The target is a Toprim domain-containing protein from Candidatus Woesearchaeota.

Target sequence: MVAVEDKVFVEDALMRLRDSGMLVIVEGPKDEVALRALGIERVVHLRGNLVLFSEQVAAVADEVALLTDLDAEGKKLYGQLSQHLSRNGVRVDNKFRNVLFRHSTLRQIEGMVGYLGRNATD

Starting binder: HSKYRDGSEEEVLEFVEDKLENSSGGRWLKFPVEYEGFLLGVKVEGYSVSYAALDANNFFKVELPGRDKEEALKAFKENLELVREAAAQ

Predicted complex (target, then binder):
């Protein structure tokens, strides 16, 4: 059961991310669907190799939020992609990601809708 | 003044014209507006204009060599139709 305070912190951080209009990068199409359901309109999923994708992003954005899955595999991908984006001059904002680590048990981004809407019971 | 609001074709063209007149760098310059739901960037090297367009499903990068400002703007304007066609699908 997720504490009410934790859910409030996650909801607030999500609102801030949504209001920022920042481009959000996720791993796959299911993650993208989840974030769009939460009102994140500027979201793309990773496609192709990391170097090429980072160059494509760098051509159109100065700043992104990067939301790979929060498990071990996703943390490794985050580090690799963040490094490639930074090398291309793109700033990686980690505010929402840090809130997820501090205030949630979420590990798969695609599960966020259920987590926020159905994980607080009773 | 939101960076991510949709802009008109005129706003996009004015941005490119300004960079052709006032920029000497060869780095990607990000548009202050979206166009047809795409994030846009432009890179100007002399009169060669490259542009990039990204949305959820598409990426375009096009290089448009030119000999002077008028040729560069005309080529860019004509090629911008690719973005409009992609958005209409």
């Amino acid at each position: 059961m997720v504490a009410v305070e934790d859910k409030v912190f996650v909801e607030d951080a999500l609102m801030r991310l949504r209001d920022s209009g920042m481009l959000v990068i996720v791993e796959g199409p299911k993650d993208e669907v989840a974030l769009r359901a939460l009102g994140i309109e500027r979201v793309v999923h990773l496609r192709g190799n990391l170097v090429l994708f980072s160059e494509q992003v760098a051509a159109v954005a100065d700043e992104v939020a990067l939301l790979t899955d929060l498990d071990a595999e996703g943390k490794k991908l985050y580090g690799q992609l963040s490094q490639h984006l930074s090398r291309n001059g793109v700033r990686v904002d980690n505010k929402f990601r840090n809130v997820l680590f501090r205030h949630s048990t979420l590990r798969q981004i695609e599960g966020m809708v259920g987590y926020l809407g159905r994980n607080a019971t009773d | 003044h939101s960076k991510y609001r949709d802009g008109s074709e005129e706003e996009v063209l004015e941005f490119v014209e300004d960079k052709l007149e006032n920029s000497s760098g060869g780095r990607w310059l990000k548009f202050p507006v979206e166009y047809e739901g795409f994030l846009l960037g432009v890179k100007v090297e002399g009169y060669s204009v490259s542009y990039a367009a990204l949305d959820a499903n598409n990426f375009f990068k096009v290089e448009l060599p030119g000999r002077d400002k008028e040729e560069a703007l005309k080529a860019f304007k004509e090629n911008l139709e690719l973005v409009r066609e992609a958005a209409a699908q």

Every structure and binding outcome here is a computer prediction, not a measurement.

## Round 1: L39E+A56M

We begin with L39E+A56M. The binder's L39, on its second strand, rests against target L23 and V60, while A56, in a loop, hydrogen-bonds through its backbone to target R47.

Once these edits are made, the predicted interaction is severely undermined, and we keep the starting binder as our working design. The variant has no reliable placement on the target. A charged glutamate probably suits that hydrophobic patch poorly, though the larger methionine may share the blame.

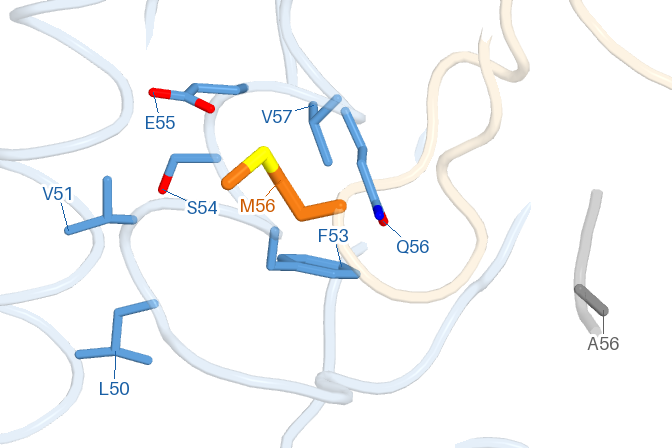
A56M overlaid on the earlier pose near target F53, Q56 and V57, with the old side chain gray, the new one orange and target residues blue. Each close-up shows one of several predicted models, with close polar atoms joined by dashes; a bond that most other predictions lack is treated as absent in the text.

## Round 2: E34R+L40F

On the binder's first strand, E34 lies against target R42 and forms a salt bridge with it. L40, on the second strand, only grazes target V60.

In simulations of the complex, E34R+L40F is predicted to bind less favorably than the working design, so we drop it. F40 still grazes V60, but R34 loses R42 and merely brushes target E41. Putting a positive charge opposite an arginine is the likelier problem.

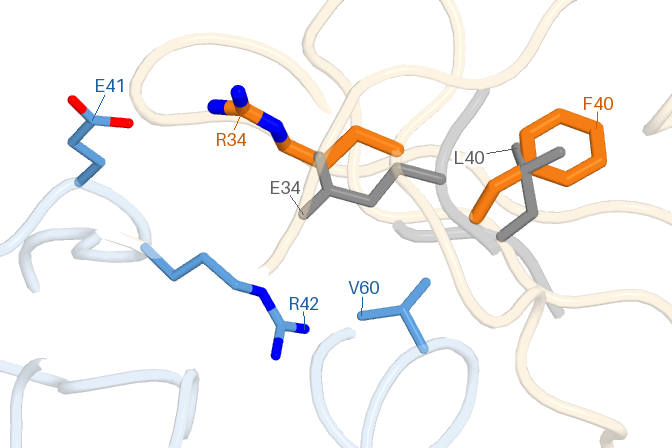
E34R+L40F with target E41, R42 and V60.

## Round 3: K3R+G46K+L82M

The binder's K3, in the opening loop, lightly touches target R42. G46, in another loop, and L82, in the second helix, make no lasting contact.

K3R+G46K+L82M is predicted to be a stronger binder, and it becomes the working design. None of the new residues holds a steady contact in this model, so the interface offers no explanation, and we cannot credit any single edit.

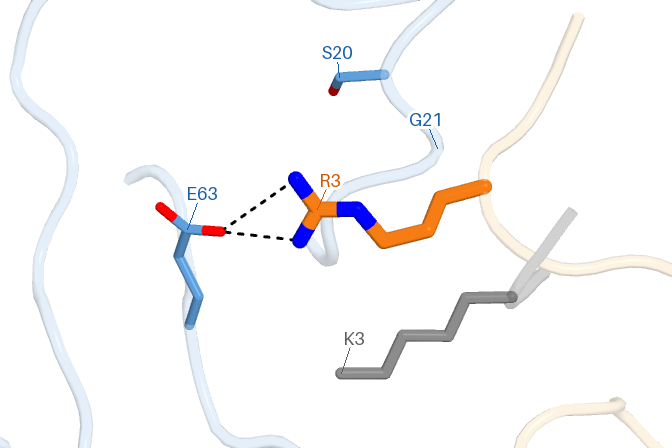
K3R, with the old binder overlaid on the new pose, near target S20, G21 and E63.

## Round 4: L40F+F59Y

The binder's L40 skims target A59 and V60, and its F59, on the fourth strand, leans on target Q56.

With L40F+F59Y, predicted binding is about flat, and the working design stays. Both new residues keep the old contacts, and the tyrosine's hydroxyl adds no evident hydrogen bond. That F40 is tolerated here strengthens our suspicion of E34R in round 2.

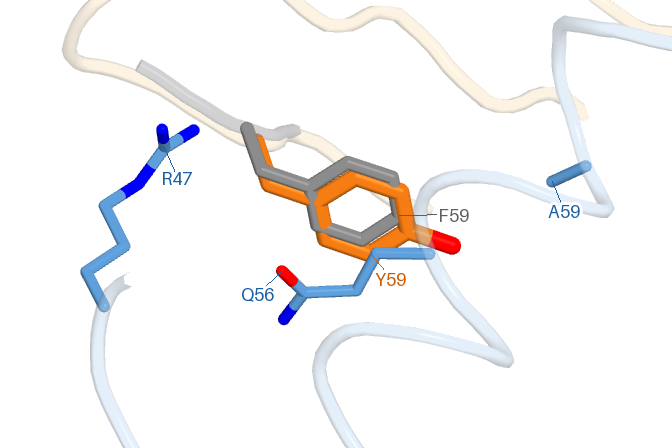
F59Y with target R47, Q56 and A59.

## Round 5: R3K+L40K

R3K restores the original lysine where the binder's arginine has no steady partner. L40K replaces the leucine at the edge of target A59 and V60.

The variant shows sharply reduced binding in the prediction, and we discard it. No dependable pose emerges. The starting binder docked with K3, so I suspect L40K: a charge in place of a hydrophobic side chain could disturb the binder's sheet or its fit to the target.

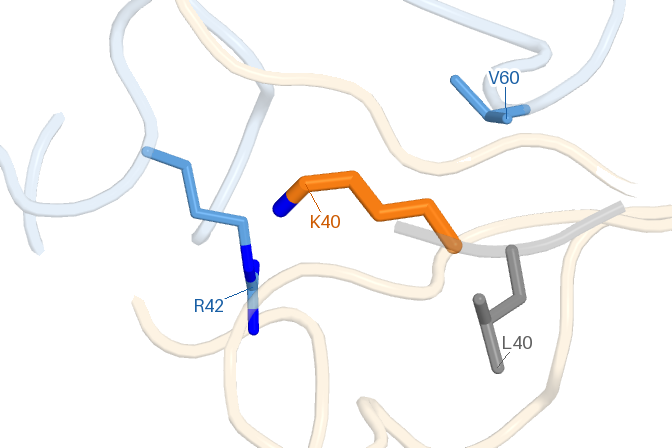
L40K overlaid on the earlier pose near target R42 and V60.

## Round 6: R3S+N57W+F59R

Here the binder's R3 has no steady contact, its loop residue N57 brushes target H45 and R47, and its F59 rests on target Q56.

We expect R3S+N57W+F59R to lose a great deal of affinity, so the working design stands. The model cannot place it with confidence. Tryptophan may crowd the loop, or arginine may replace useful ring packing with a charge near target R47, but we cannot separate the three edits.

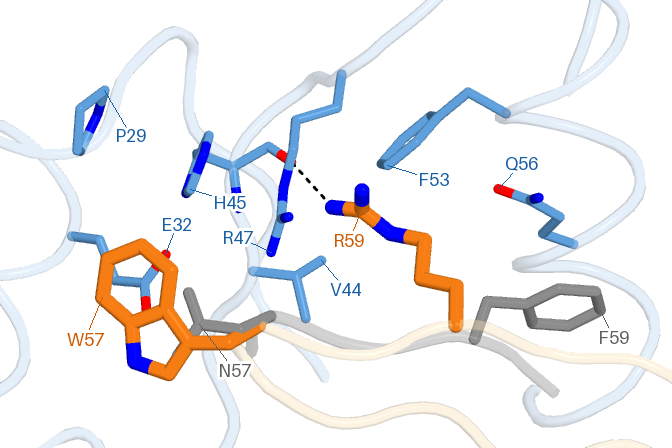
N57W and F59R with target residues including H45, R47 and Q56.

## Round 7: G41L+N57E

The binder's G41, on the second strand, sits just within reach of target A59 and V60. N57, again, lightly touches target H45 and R47.

Once G41L+N57E is made, the modelled interaction is greatly weakened, and we leave it behind. There is no trustworthy pose to inspect. Glycine may be what lets this strand lie close to the target, leaving no room for leucine, although losing N57 could also matter.

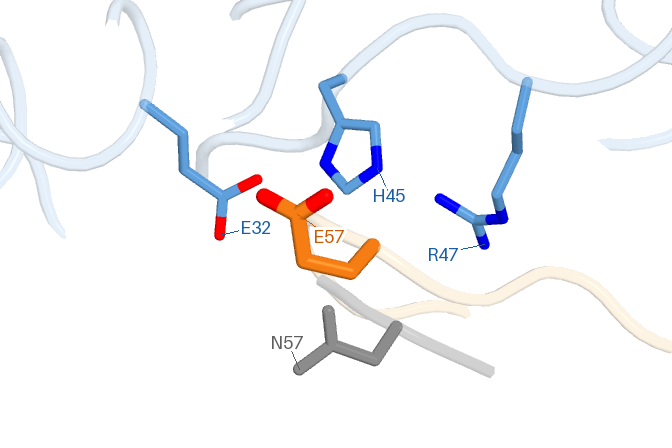
N57E overlaid on the earlier pose near target E32, H45 and R47.

## Round 8: R3D+A52Y

R3D reverses the charge of a binder residue still without a steady partner. A52Y enlarges a third-strand alanine that grazes target A59 and V60.

In simulations, this variant is predicted to bind far less favorably, and we reject it. It finds no convincing position on the target. A tyrosine may not fit where a methyl group did, though the charge reversal is also a candidate.

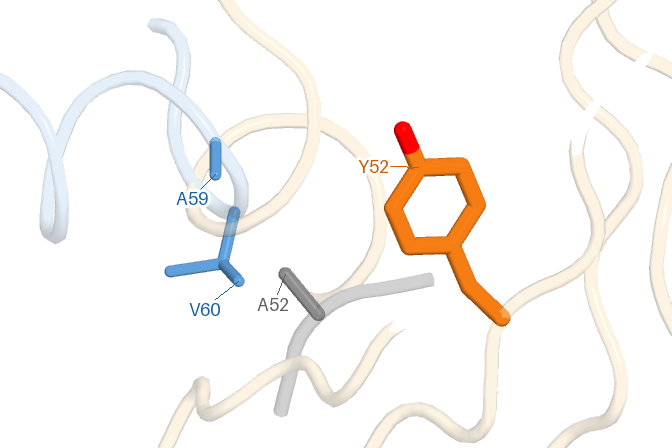
A52Y overlaid on the earlier pose near target A59 and V60.

## Round 9: E71A+N79L

Both E71 and N79 lie in the binder's second helix, and neither has a steady hold on the target.

E71A+N79L is a stronger binder by prediction, and we carry both edits forward. The new residues make no lasting contact either. Alanine and leucine both suit helices, so a steadier fold is plausible, but the contacts cannot tell us.

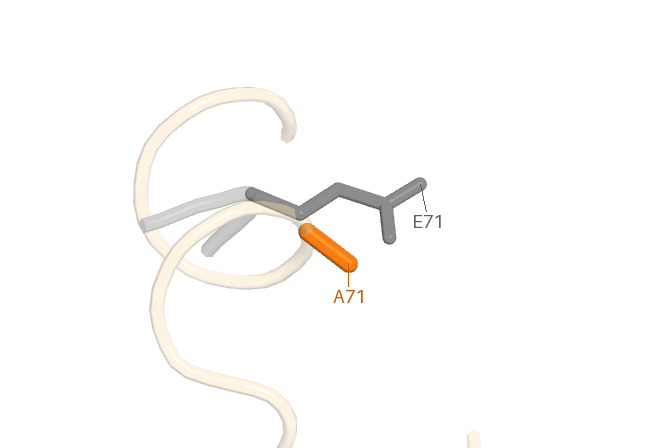
E71A, with no target residue close enough to be drawn.

## Round 10: K30E+L39F+D55A

The binder's loop residue K30 forms a salt bridge with target D62, hydrogen-bonds to the backbone of target A58, and lies along V60, A61 and D62. Binder L39 sits against target L23, R42 and V60, and binder D55 makes a backbone hydrogen bond to target R47.

With K30E+L39F+D55A, computed binding is far down, so we keep the working design. F39 retains the leucine's partners. E30 hydrogen-bonds to the backbone of target D62, but now sets negative charge against negative charge.

The pose also shifts. Binder residues 55, 56 and 58 all lose their backbone bonds to target R47, and binder L54 leaves target V57. New contacts, from binder A52 to target A59 and from binder N57 to target V44 and H45, apparently fail to compensate. Both the repulsion and the lost bonds could contribute.

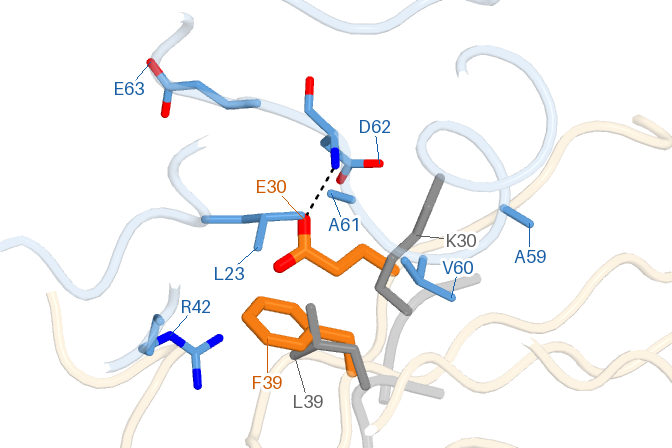
K30E and L39F with target residues including L23, R42, V60 and D62.

## Round 11: K30R+E34Y

This pair changes two of the binder's salt bridges: K30 with target D62, and E34 with target R42.

K30R+E34Y shows essentially unchanged binding in the model, and we do not adopt it. R30 loses its salt bridge but hydrogen-bonds to the backbones of target A58 and A61. Y34 lies against target R42 and bonds to the backbone of target G21. Elsewhere, binder D6 forms a salt bridge with R42, and binder L54 reaches target Q56. The gains and losses seem to cancel.

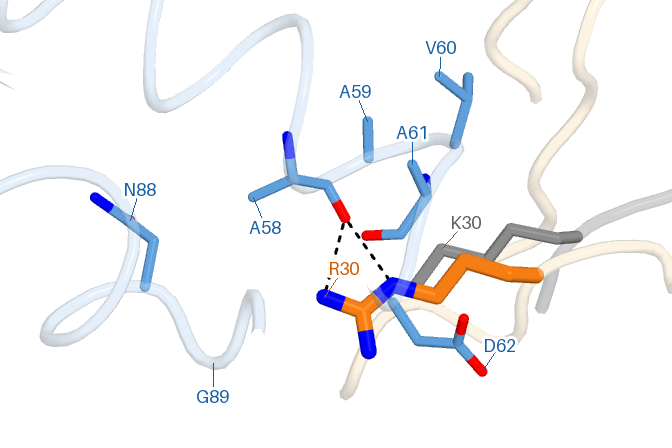
K30R with target residues including A58, A61 and D62.

## Round 12: V33L+E34V

These are neighbors on the binder's first strand. V33 has no steady target contact, while E34 pairs with target R42.

We expect V33L+E34V to gain affinity, and it becomes the working design. L33 makes no lasting contact, and V34 rests against R42 without a salt bridge. Valine favors strands and can pack on the hydrocarbon part of an arginine, which may help, though L33 could contribute too. As round 11 suggested, this position can do without a negative charge.

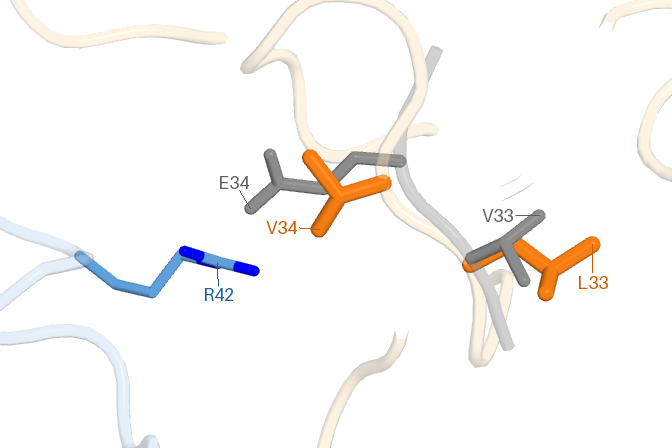
V33L+E34V with target R42.

## Round 13: L40I+L54V

The binder's L40 skims target A59 and V60, and L54, on the third strand, nestles against target V57 and V60.

Once L40I+L54V is made, the predicted interaction is badly undermined, and we set it aside. No reliable pose remains, although both edits look conservative. Valine may be too short to reach the target's helix, and branching next to the backbone could spoil the packing at either position.

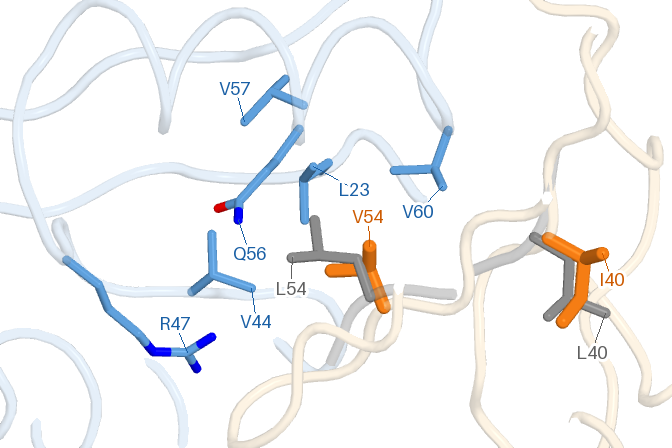
L40I+L54V with target residues including L23, V57 and V60.

## Round 14: Y4I+F15L

The binder's Y4, in the opening loop, brushes target G21, R42, V60 and A61. F15, in the first helix, has no steady target contact.

In simulations, Y4I+F15L is predicted to bind less favorably, and the working design is retained. Neither new residue holds on to the target. The tyrosine's light contacts may add up, or the smaller L15 may loosen the binder's own packing.

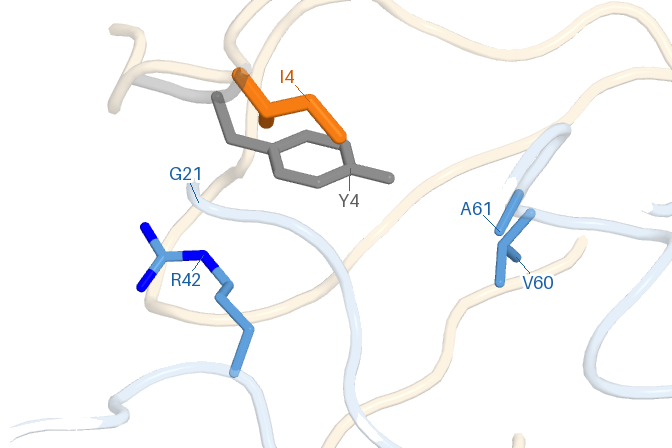
Y4I with target G21, R42, V60 and A61.

## Round 15: S2D+R3D+Y4H

In the current model, the binder's R3 has found partners: a salt bridge and packing with target E63, and a backbone-to-backbone hydrogen bond with target S20. Binder S2 grazes target D19, S20 and G21, and binder Y4 has the light contacts we just saw.

S2D+R3D+Y4H is predicted to be a weaker binder, so we pass over it. H4 settles against target G21 and makes a backbone hydrogen bond to target R42, but neither aspartate keeps a contact. The target's acidic D19 and E63 probably repel them.

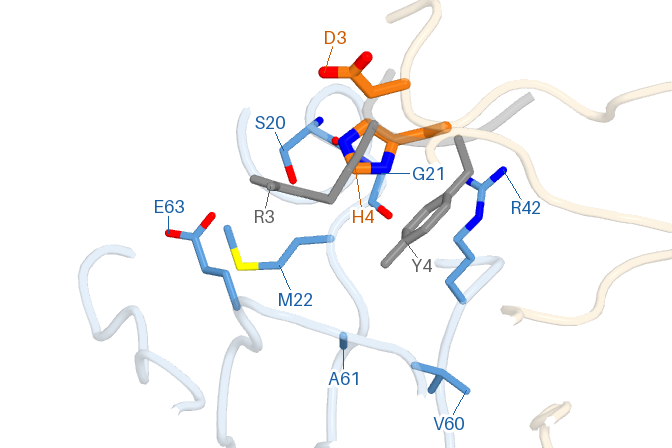
R3D and Y4H with target residues including S20, G21, R42 and E63.

## Round 16: R3E+Y4H+K30R

The binder's R3 holds target S20 and E63, its Y4 brushes the area around target G21, and its K30 pairs with target D62.

With R3E+Y4H+K30R, predicted binding is steeply down, and the working design stays. R30 keeps the D62 salt bridge and bonds to the backbones of target A58 and A61. E3 loses its hold, however, and H4 only grazes G21. Charge reversal near E63 is again a likely cause, though it is never tested alone.

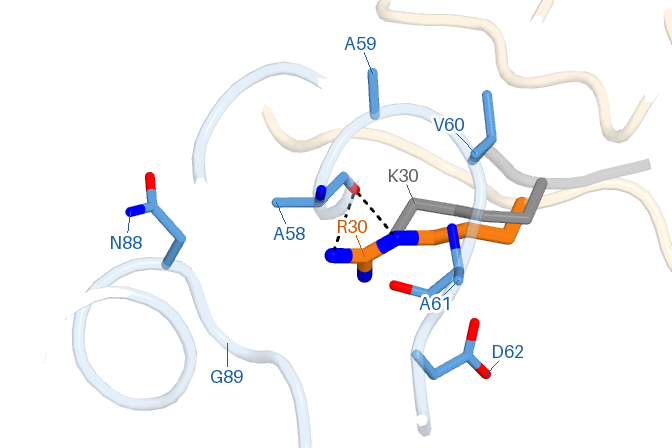
K30R with target residues including A58, V60, A61 and D62.

## What this target wants

The best design comes from round 12 and carries K3R+V33L+E34V+G46K+E71A+N79L+L82M. It has a confidently modelled interface and is predicted to bind far better than the start.

Final binder: HSRYRDGSEEEVLEFVEDKLENSSGGRWLKFPLVYEGFLLGVKVEKYSVSYAALDANNFFKVELPGRDKEAALKAFKELLEMVREAAAQ

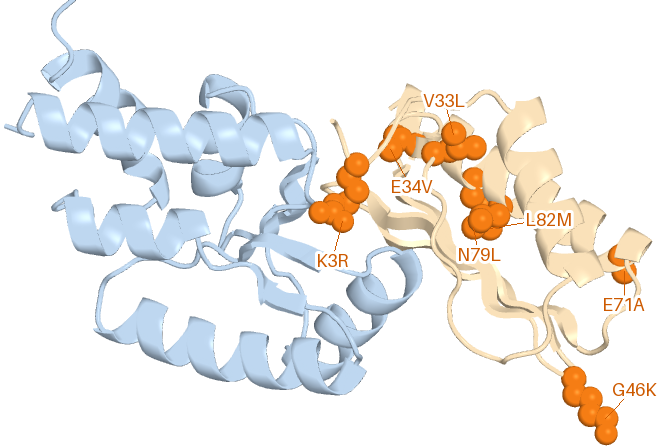
The whole final complex, with the target pale blue, the binder pale orange and side chains that differ from the start as orange spheres.

The predictions favor a hydrophobic center, with binder L39 and L54 covering target L23, V57 and V60. Beside it, binder W28 rests on target A59, and phenylalanine or tyrosine at binder position 59 meets target Q56.

They favor positive side chains at binder positions 3 and 30, facing target E63 and D62, and an uncharged residue such as valine at 34, against target R42. They also favor preserving the loop shape that lets the binder's backbone at 55, 56 and 58 bond to target R47.

They disfavor acids at binder positions 3 and 30, arginine at 34 or 59, charges at 39 or 40, bulk at 41 or 52, replacing N57, and shortening L54. Each of those warnings comes from combined edits, so treat it as an inference. And look beyond the interface: five of the seven retained edits make no steady contact with the target.